# Shaping a minibinder against a Clostridium PTS fructose IIA component

The target is the PTS system fructose subfamily IIA component from Clostridium.

Target sequence: MRKILVATHGYYANGIKSSLEILTGIHDNITTINAYVSDDNVDEKLKEFFETISIEDEVVIFTDLYGGSVNQKVTGFSKDKNVFIVAGFNLSMVIETFLYTGNLTKDKINELIAANRNEMKLVEIKANDEDEKNDFFC

Starting binder sequence: SEEEREERRRQIREIRAAVIPILQELLGGRPDPRSQEVRQELIRALIRNASGDIPGAQAHLERAQRLRQQ

The predicted pose of the binder on its target:
């Protein structure tokens, strides 16, 4: 079974889940940890998530900032476990990972990362609006 | 009216049902630039669909289908 965790500083994780649900209409199988927004103990929430994982599960964990405290905590809990950790994600990476139904491998995760990295780009605003070959406004 | 809102919800569900299986199929196939281009069009269809722009969503879905058949 695939299990997806989004763990972030603040309510960013809930925002990602909300956006995914709005776009796909699918409302299940994403766990969120919104770190530091209350007295809630992030370590206890991570412990609870990891206790649900079985050897048969495919696990992907999205963290907001590479090397940040949430990423470091997730990495620590993941030692000796079969999980993938993706830091610095964007929404399209989460969408495609969620919708992908094949077996998760390191190669596949890296493929998805490479493809979705290209969705972070500066939008070009042309003075004449001559963009017949540019379907951005479609 | 409630009838208009229900029809919009039906259209949104229909577009998701058309788009998501194609996107899942492409994600499971071999990577190549054509597949990535088609997947991006399908995600754009979902984006337009979520905003209630049904004609725009349909246009992106149709473009994705044309690109896929080339």

All structures and binding effects here are computational predictions, and none was measured.

## Design 1

The binder was modified through Gln24→Trp, Leu27→Met and Leu46→Glu, and its predicted affinity fell sharply. In the starting binder, helix 1 had rested Gln24 against target Leu99, hydrogen-bonding to its backbone, and Leu27 against target Glu96, Leu99 and Tyr100. Leu46, in helix 2, had grazed target Leu23. The variant could not be placed reliably, so its contacts were unknown, though burying a charge at position 46 may have been costly. The start remained the running best.

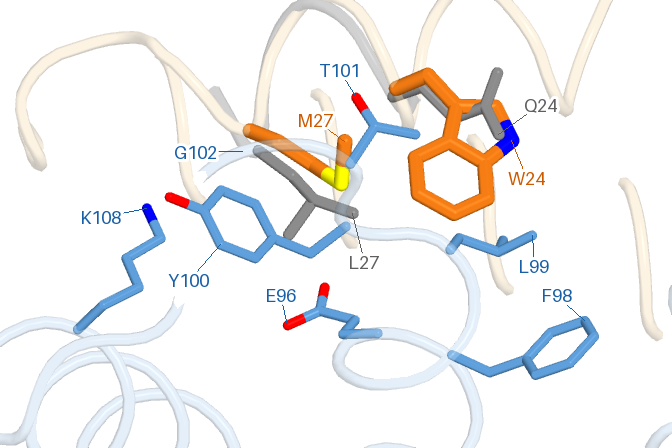
Leu27→Met and Gln24→Trp are overlaid on the earlier pose near target Glu96, Leu99 and Tyr100, with old side chains gray, new ones orange and target residues blue. These views use one predicted model apiece and draw its polar contacts as dashes; the description keeps to bonds found in a majority of the models.

## Design 2

For the binder carrying Pro31→Tyr, Glu41→Asp and Arg44→Val, predicted association was disfavored relative to the running best. In helix 2, Glu41 had sat near target Asp135 and Arg44 near target Lys121, both like-charge pairings. These disappeared, and Val44 and binder His60 met target Phe136. Tyr31 leaned on target Glu111 as the proline had. The contacts did not explain the decline, although losing proline may have loosened the loop.

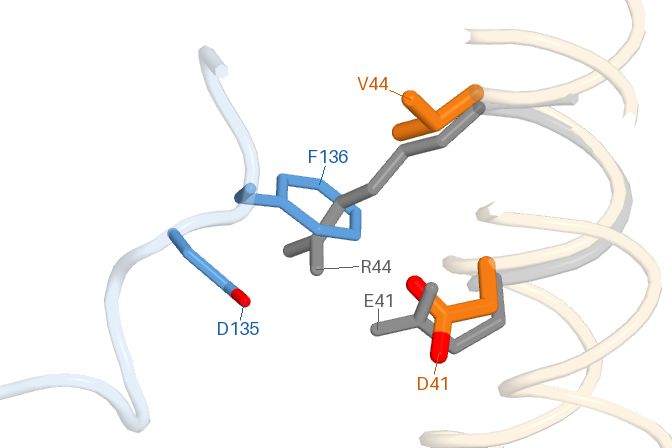
Arg44→Val and Glu41→Asp are shown with target Asp135 and Phe136.

## Design 3

As a result of Asp32→Ser, Ile47→Val and Gln65→Arg, predicted affinity increased. Val47, in helix 2, kept the isoleucine's hydrophobic contact with target Leu23 despite being one carbon smaller. Neither loop position 32 nor helix 3 position 65 touched the target steadily before or after, so the contacts offered no explanation. All three mutations were carried forward.

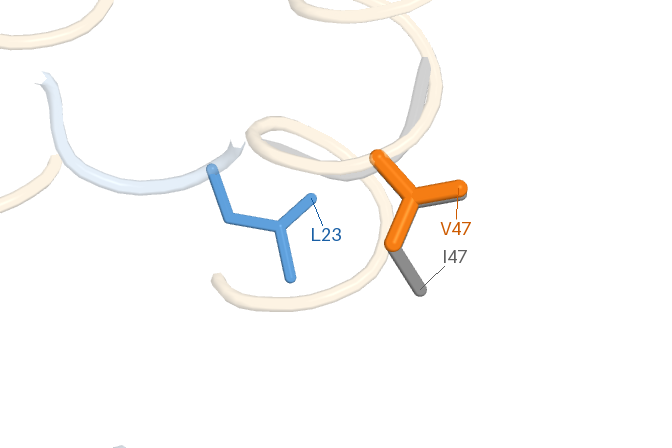
Ile47→Val is shown beside target Leu23.

## Design 4

Binding was modelled for Glu14→Arg, Ile22→Leu and Gln36→Arg, which together helped it. Binder positions 14 and 22, in helix 1, made no lasting target contact. In helix 2, Gln36 had hydrogen-bonded to the backbone of target Ala115. Arg36 gave up that bond but still lay against Ala115, and it formed a salt bridge with target Glu111.

This charge pairing was the likeliest source of the gain, though it was not tested alone. Elsewhere, binder Arg63 lost a salt bridge to target Asp135, and binder Arg39 came near the like-charged target Lys108. This design became the running best.

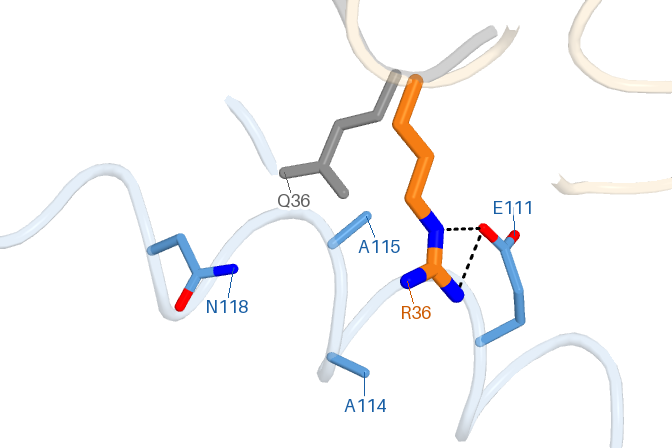
Gln36→Arg is shown with target Glu111, Ala114, Ala115 and Asn118.

## Design 5

Think of Arg48→Trp with Arg63→Met as roughly neutral for predicted binding. Arg48, in helix 2, had hydrogen-bonded to the backbone of target Phe137 and Cys138, and Arg63, in helix 3, had brushed Cys138. Neither replacement held on to the target. The like-charge pairings of binder Glu41 and Arg44 also vanished, so either the effects cancelled or the target's tail contributed little. The running best was unchanged.

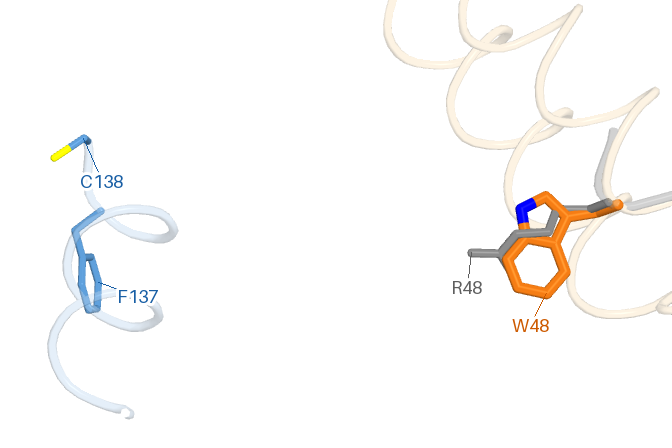
Arg48→Trp is shown beside target Phe137 and Cys138.

## Design 6

By the model's reckoning, the Leu23→Asn and Arg44→Glu variant was a much weaker binder than the running best. Asn23, in helix 1, still met target Leu99, but a polar amide is a poor substitute for leucine against a hydrocarbon side chain. Glu44 escaped the repulsion from target Lys121 without finding a steady partner. Binder Arg39 also lost the salt bridge to target Glu111 that it had in the running best.

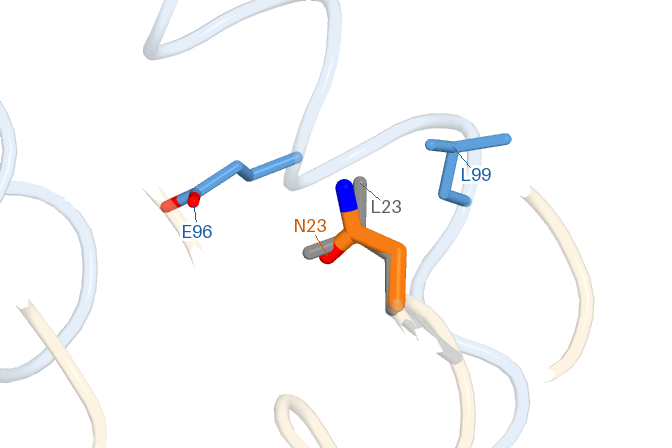
Leu23→Asn is shown with target Glu96 and Leu99.

## Design 7

With Gly28→Met, Arg36→Met and Ala50→Phe, the binder's predicted affinity fell steeply. Met28, in helix 1, reached target Tyr100 and Gly102, whereas glycine had only skimmed Tyr100. Phe50, in helix 2, met target Ile22 and Leu23 as alanine had. Met36 kept target Ala115 but lost the salt bridge to Glu111. The added bulk apparently could not offset that loss, and may itself have crowded the interface.

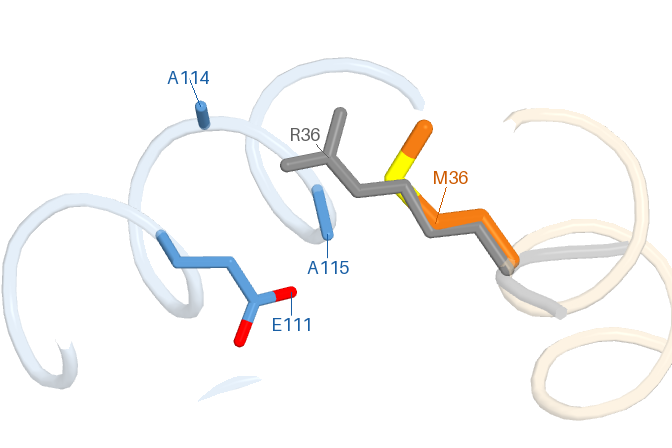
Arg36→Met is shown with target Glu111, Ala114 and Ala115.

## Design 8

For the binder carrying Leu27→Tyr and Arg44→Tyr, predicted association was strongly disfavored relative to the running best. Tyr27 kept leucine's neighbors, including a hydrogen bond from its backbone to target Lys108, while Tyr44 found no steady contact. However, binder Arg36 left target Ala115 and binder Arg39 lost target Glu111. The larger ring at position 27 may have disturbed the seating of helix 2.

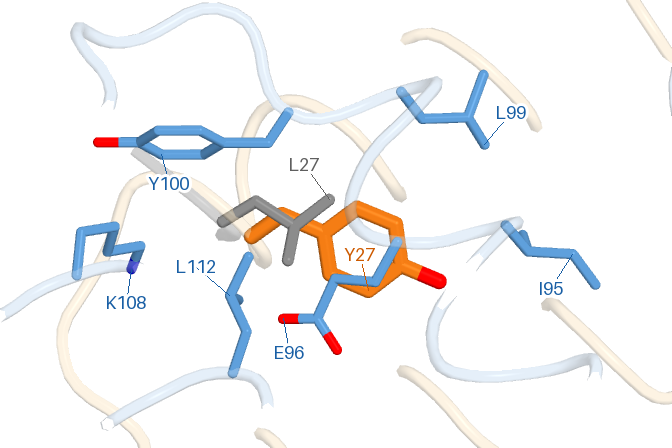
Leu27→Tyr is shown among target Glu96, Leu99, Tyr100 and Lys108.

## Design 9

As a result of Pro31→Lys, Arg36→Gln and Arg63→Lys, predicted affinity decreased. Lys31 lay against target Glu111 without forming a salt bridge, and Lys63 paired with target Asp135. Gln36 retained target Ala115, but neither it nor binder Arg39 bridged to Glu111. The result suggested that a charge pair at the target's tail was no replacement for those at Glu111.

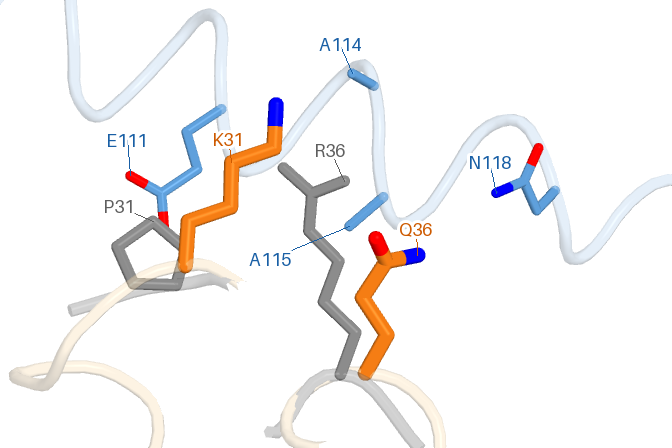
Arg36→Gln and Pro31→Lys are shown near target Glu111 and Ala115.

## Design 10

Binding was modelled for Arg36→Ser, Leu46→Ile and Arg63→Lys, which hurt it badly. Ile46 sat more fully against target Leu23, and Lys63 again paired with target Asp135. The short Ser36, however, reached neither target Glu111 nor Ala115. Binder Arg39 also lost Glu111, and binder Ile43 left target Glu96, suggesting a wider loosening along helix 2.

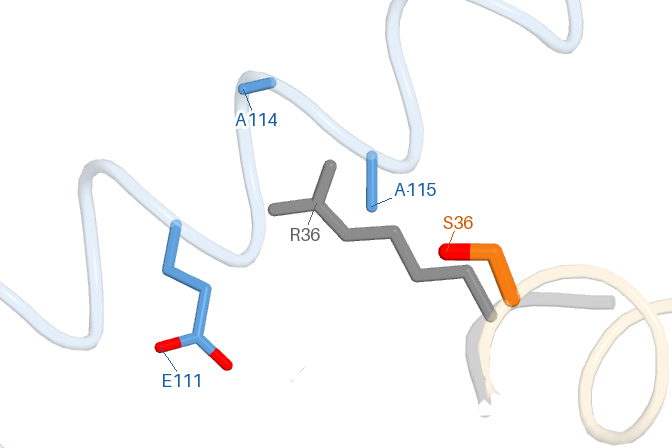
Arg36→Ser is shown with target Glu111, Ala114 and Ala115.

## Design 11

Think of Arg36→Trp, Arg39→Glu and Ile43→Leu as a major downgrade to predicted binding. These helix 2 positions had faced an acidic patch on the target, with Arg36 bridging to Glu111, Arg39 to Glu96 and Glu111, and Ile43 resting on Glu96. No dependable binding arrangement emerged. Removing both positive charges and adding a negative one plausibly turned attraction into repulsion.

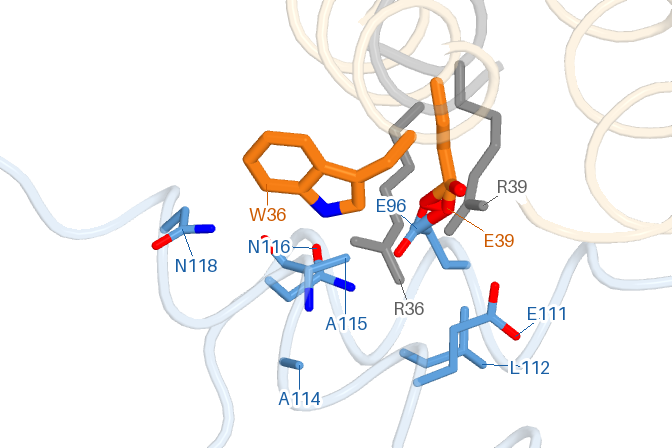
Arg39→Glu and Arg36→Trp are shown near target Glu96, Glu111 and Ala115.

## Design 12

By the model's reckoning, the Arg39→Lys, Gln40→Ala and Ala50→Leu variant bound far more weakly than the running best. Lys39 kept the salt bridge to target Glu96 but not to Glu111, perhaps because lysine lacks arginine's broad charged end. Ala40 could not make glutamine's hydrogen bond to target Glu119. Leu50 retained target Ile22 but lost Leu23, and binder Arg16 lost its hydrogen bond to that Ile22 backbone. Any of these could have contributed.

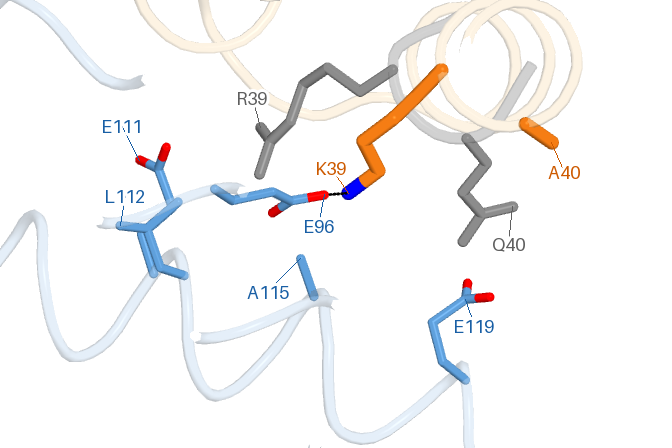
Arg39→Lys and Gln40→Ala are shown with target Glu96, Glu111 and Glu119.

## Design 13

The binder was modified through Leu26→Val and Arg68→Tyr, and its predicted affinity rose. Neither position, in helices 1 and 3 respectively, had a steady target contact before or after. Binder Arg39 settled against target Glu96, while binder His60 left target Cys138. Any benefit was presumably indirect, as the contacts did not clearly account for it. Both mutations joined the running best.

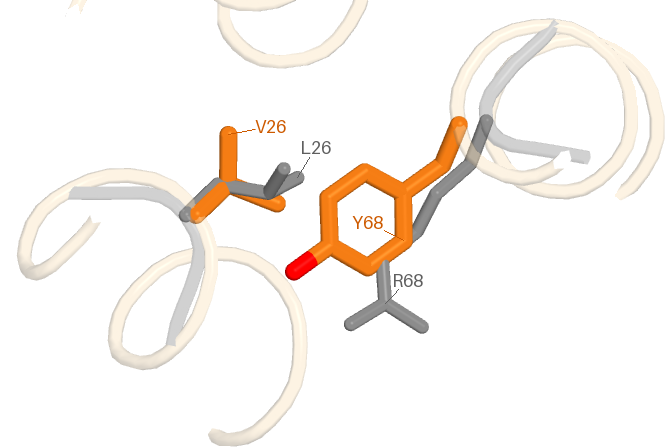
Leu26→Val and Arg68→Tyr are shown, with no target residue near enough to draw.

## Design 14

For the binder carrying Ile20→Tyr, Gln24→Ile and Arg36→Tyr, predicted association was heavily disfavored relative to the running best. Ile20, in helix 1, had rested on target Thr24, Gln24 had hydrogen-bonded to the target Leu99 backbone, and Arg36 had paired with target Glu111. The variant's position on the target was uncertain. Isoleucine's side chain cannot hydrogen-bond and tyrosine lacks a positive charge, so both helices probably lost anchors.

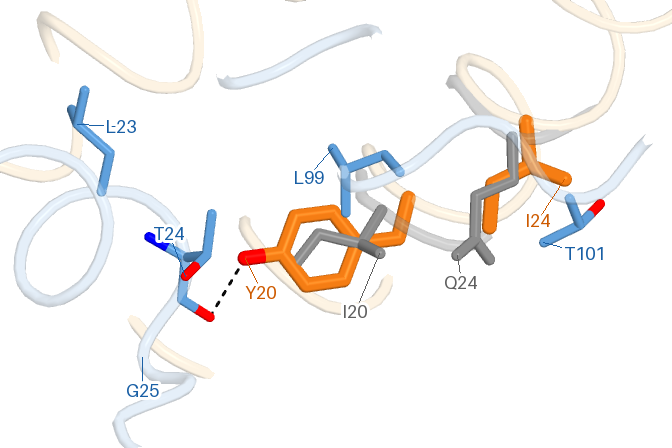
Ile20→Tyr and Gln24→Ile are shown near target Thr24, Leu99 and Thr101.

## Design 15

As a result of Arg16→Lys, Leu46→Ala and Arg48→Ile, predicted affinity decreased greatly. Lys16, in helix 1, kept the hydrogen bond to the target Ile22 backbone but lost target Gly25. Ile48 let go of the target's tail, and binder Gln24 lost its bond to target Leu99. Ala46 grazed target Leu23 as leucine had, but its small size may have left a gap within the binder.

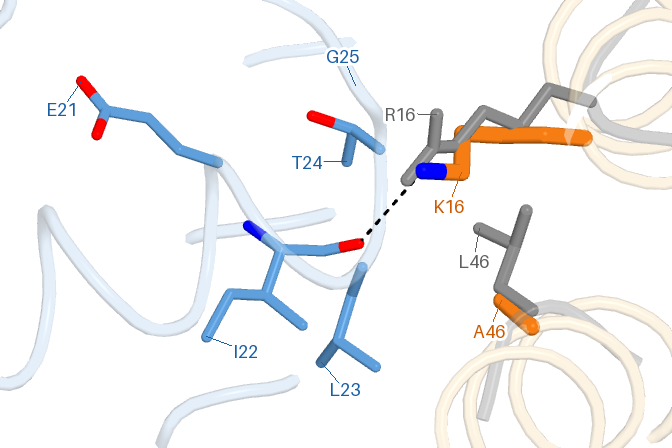
Arg16→Lys and Leu46→Ala are shown with target Ile22, Leu23, Thr24 and Gly25.

## Design 16

Binding was modelled for Leu27→Asp, Ile43→Asn and Arg48→Phe, which hurt it severely. Leu27 and Ile43 had both placed hydrocarbon against target Glu96, and Arg48 had held the target's tail. The model could not settle on a complex. Aspartate beside target Glu96 and Leu99 would probably combine repulsion with poor burial, and asparagine would remove more nonpolar surface.

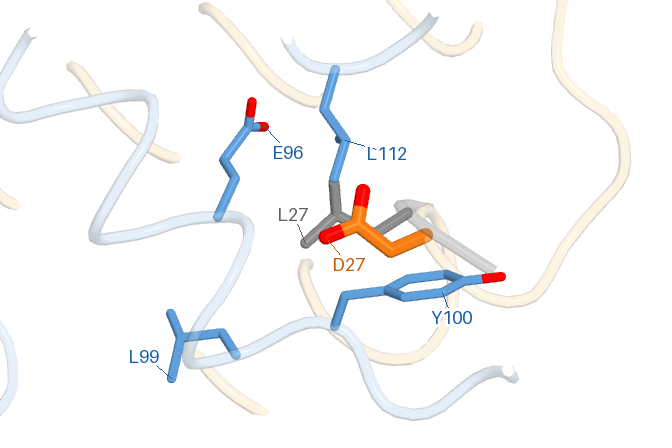
Leu27→Asp is shown with target Glu96, Leu99, Tyr100 and Leu112.

## Design 17

Think of Arg16→Met, Ile20→Tyr and Arg44→Met as a large downgrade to predicted binding. Met16 lost the hydrogen bond to target Ile22, Tyr20 moved from target Thr24 to Leu99, and Met44 had no steady partner. The binder shifted. Its Gln24 now hydrogen-bonded to target Thr101, but both Gln24 and Leu27 stopped resting on target Leu99, as though the new side chains had displaced them.

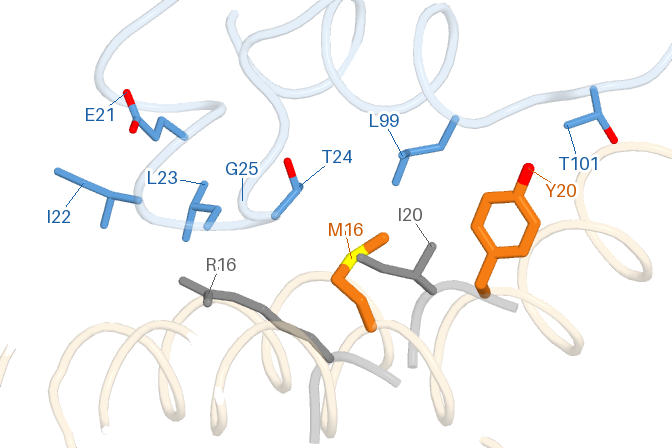
Arg16→Met and Ile20→Tyr are shown near target Ile22, Thr24, Leu99 and Thr101.

## Design 18

By the model's reckoning, the Pro31→Phe, Arg36→Lys and Arg39→Glu variant was a far weaker binder than the running best. All three original residues had engaged target Glu111, and no trustworthy placement was found without them. Lys36 preserved a positive charge, but Glu39 again set an acid opposite target Glu96 and Glu111, the most plausible cause.

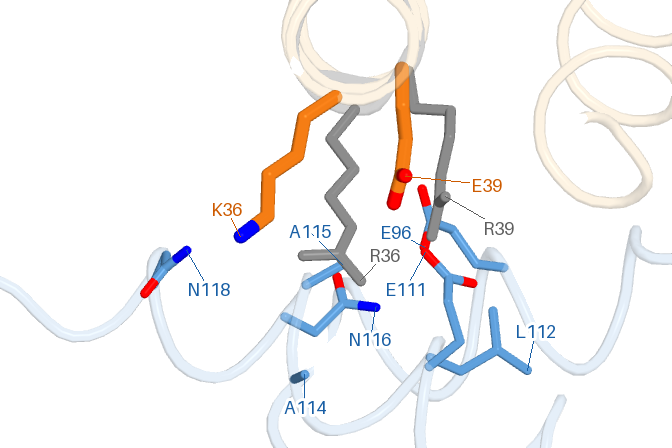
Arg39→Glu and Arg36→Lys are overlaid on the earlier pose near target Glu96, Glu111 and Ala115.

## What the target asks of a binder

The best overall was design 13, which combined the mutations of designs 3, 4 and 13. It had a confidently modelled interface and was predicted to bind far better than the start.

Final binder sequence: SEEEREERRRQIRRIRAAVIPLLQEVLGGRPSPRSREVRQELIRALVRNASGDIPGAQAHLERARRLYQQ

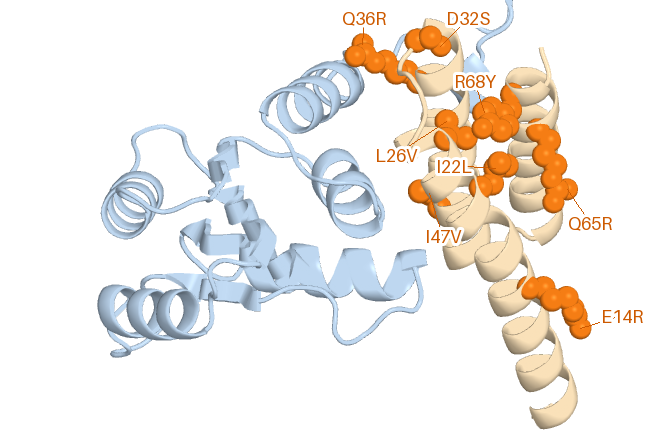
The final complex is shown with the target pale blue, the binder pale orange and side chains that differ from the start as orange spheres.

Because mutations came in groups, preferences at single positions remained inferences. The predictions favored arginines at binder positions 36 and 39, facing the acidic patch of target Glu96 and Glu111. Every design that replaced either arginine did worse, even with lysine.

They also favored compact nonpolar contacts: binder Leu23 and Leu27 on target Leu99, Ile20 on target Thr24, Ile43 on target Glu96, Val47 on target Leu23 and Ala50 on target Ile22. Binder Arg16 and Gln24 supplied hydrogen bonds to the target backbone. Pro31 in the loop and Leu46 in helix 2 appeared worth keeping, whereas contacts with the target's tail seemed more negotiable.

The predictions disfavored designs with an acid at binder position 39, polar residues at 23, 27 or 43, or extra bulk at 20, 24, 27 or 50. No design that replaced binder Arg44 improved, despite its nearness to target Lys121. Mutations away from the interface featured in every predicted gain, so those positions also deserved attention.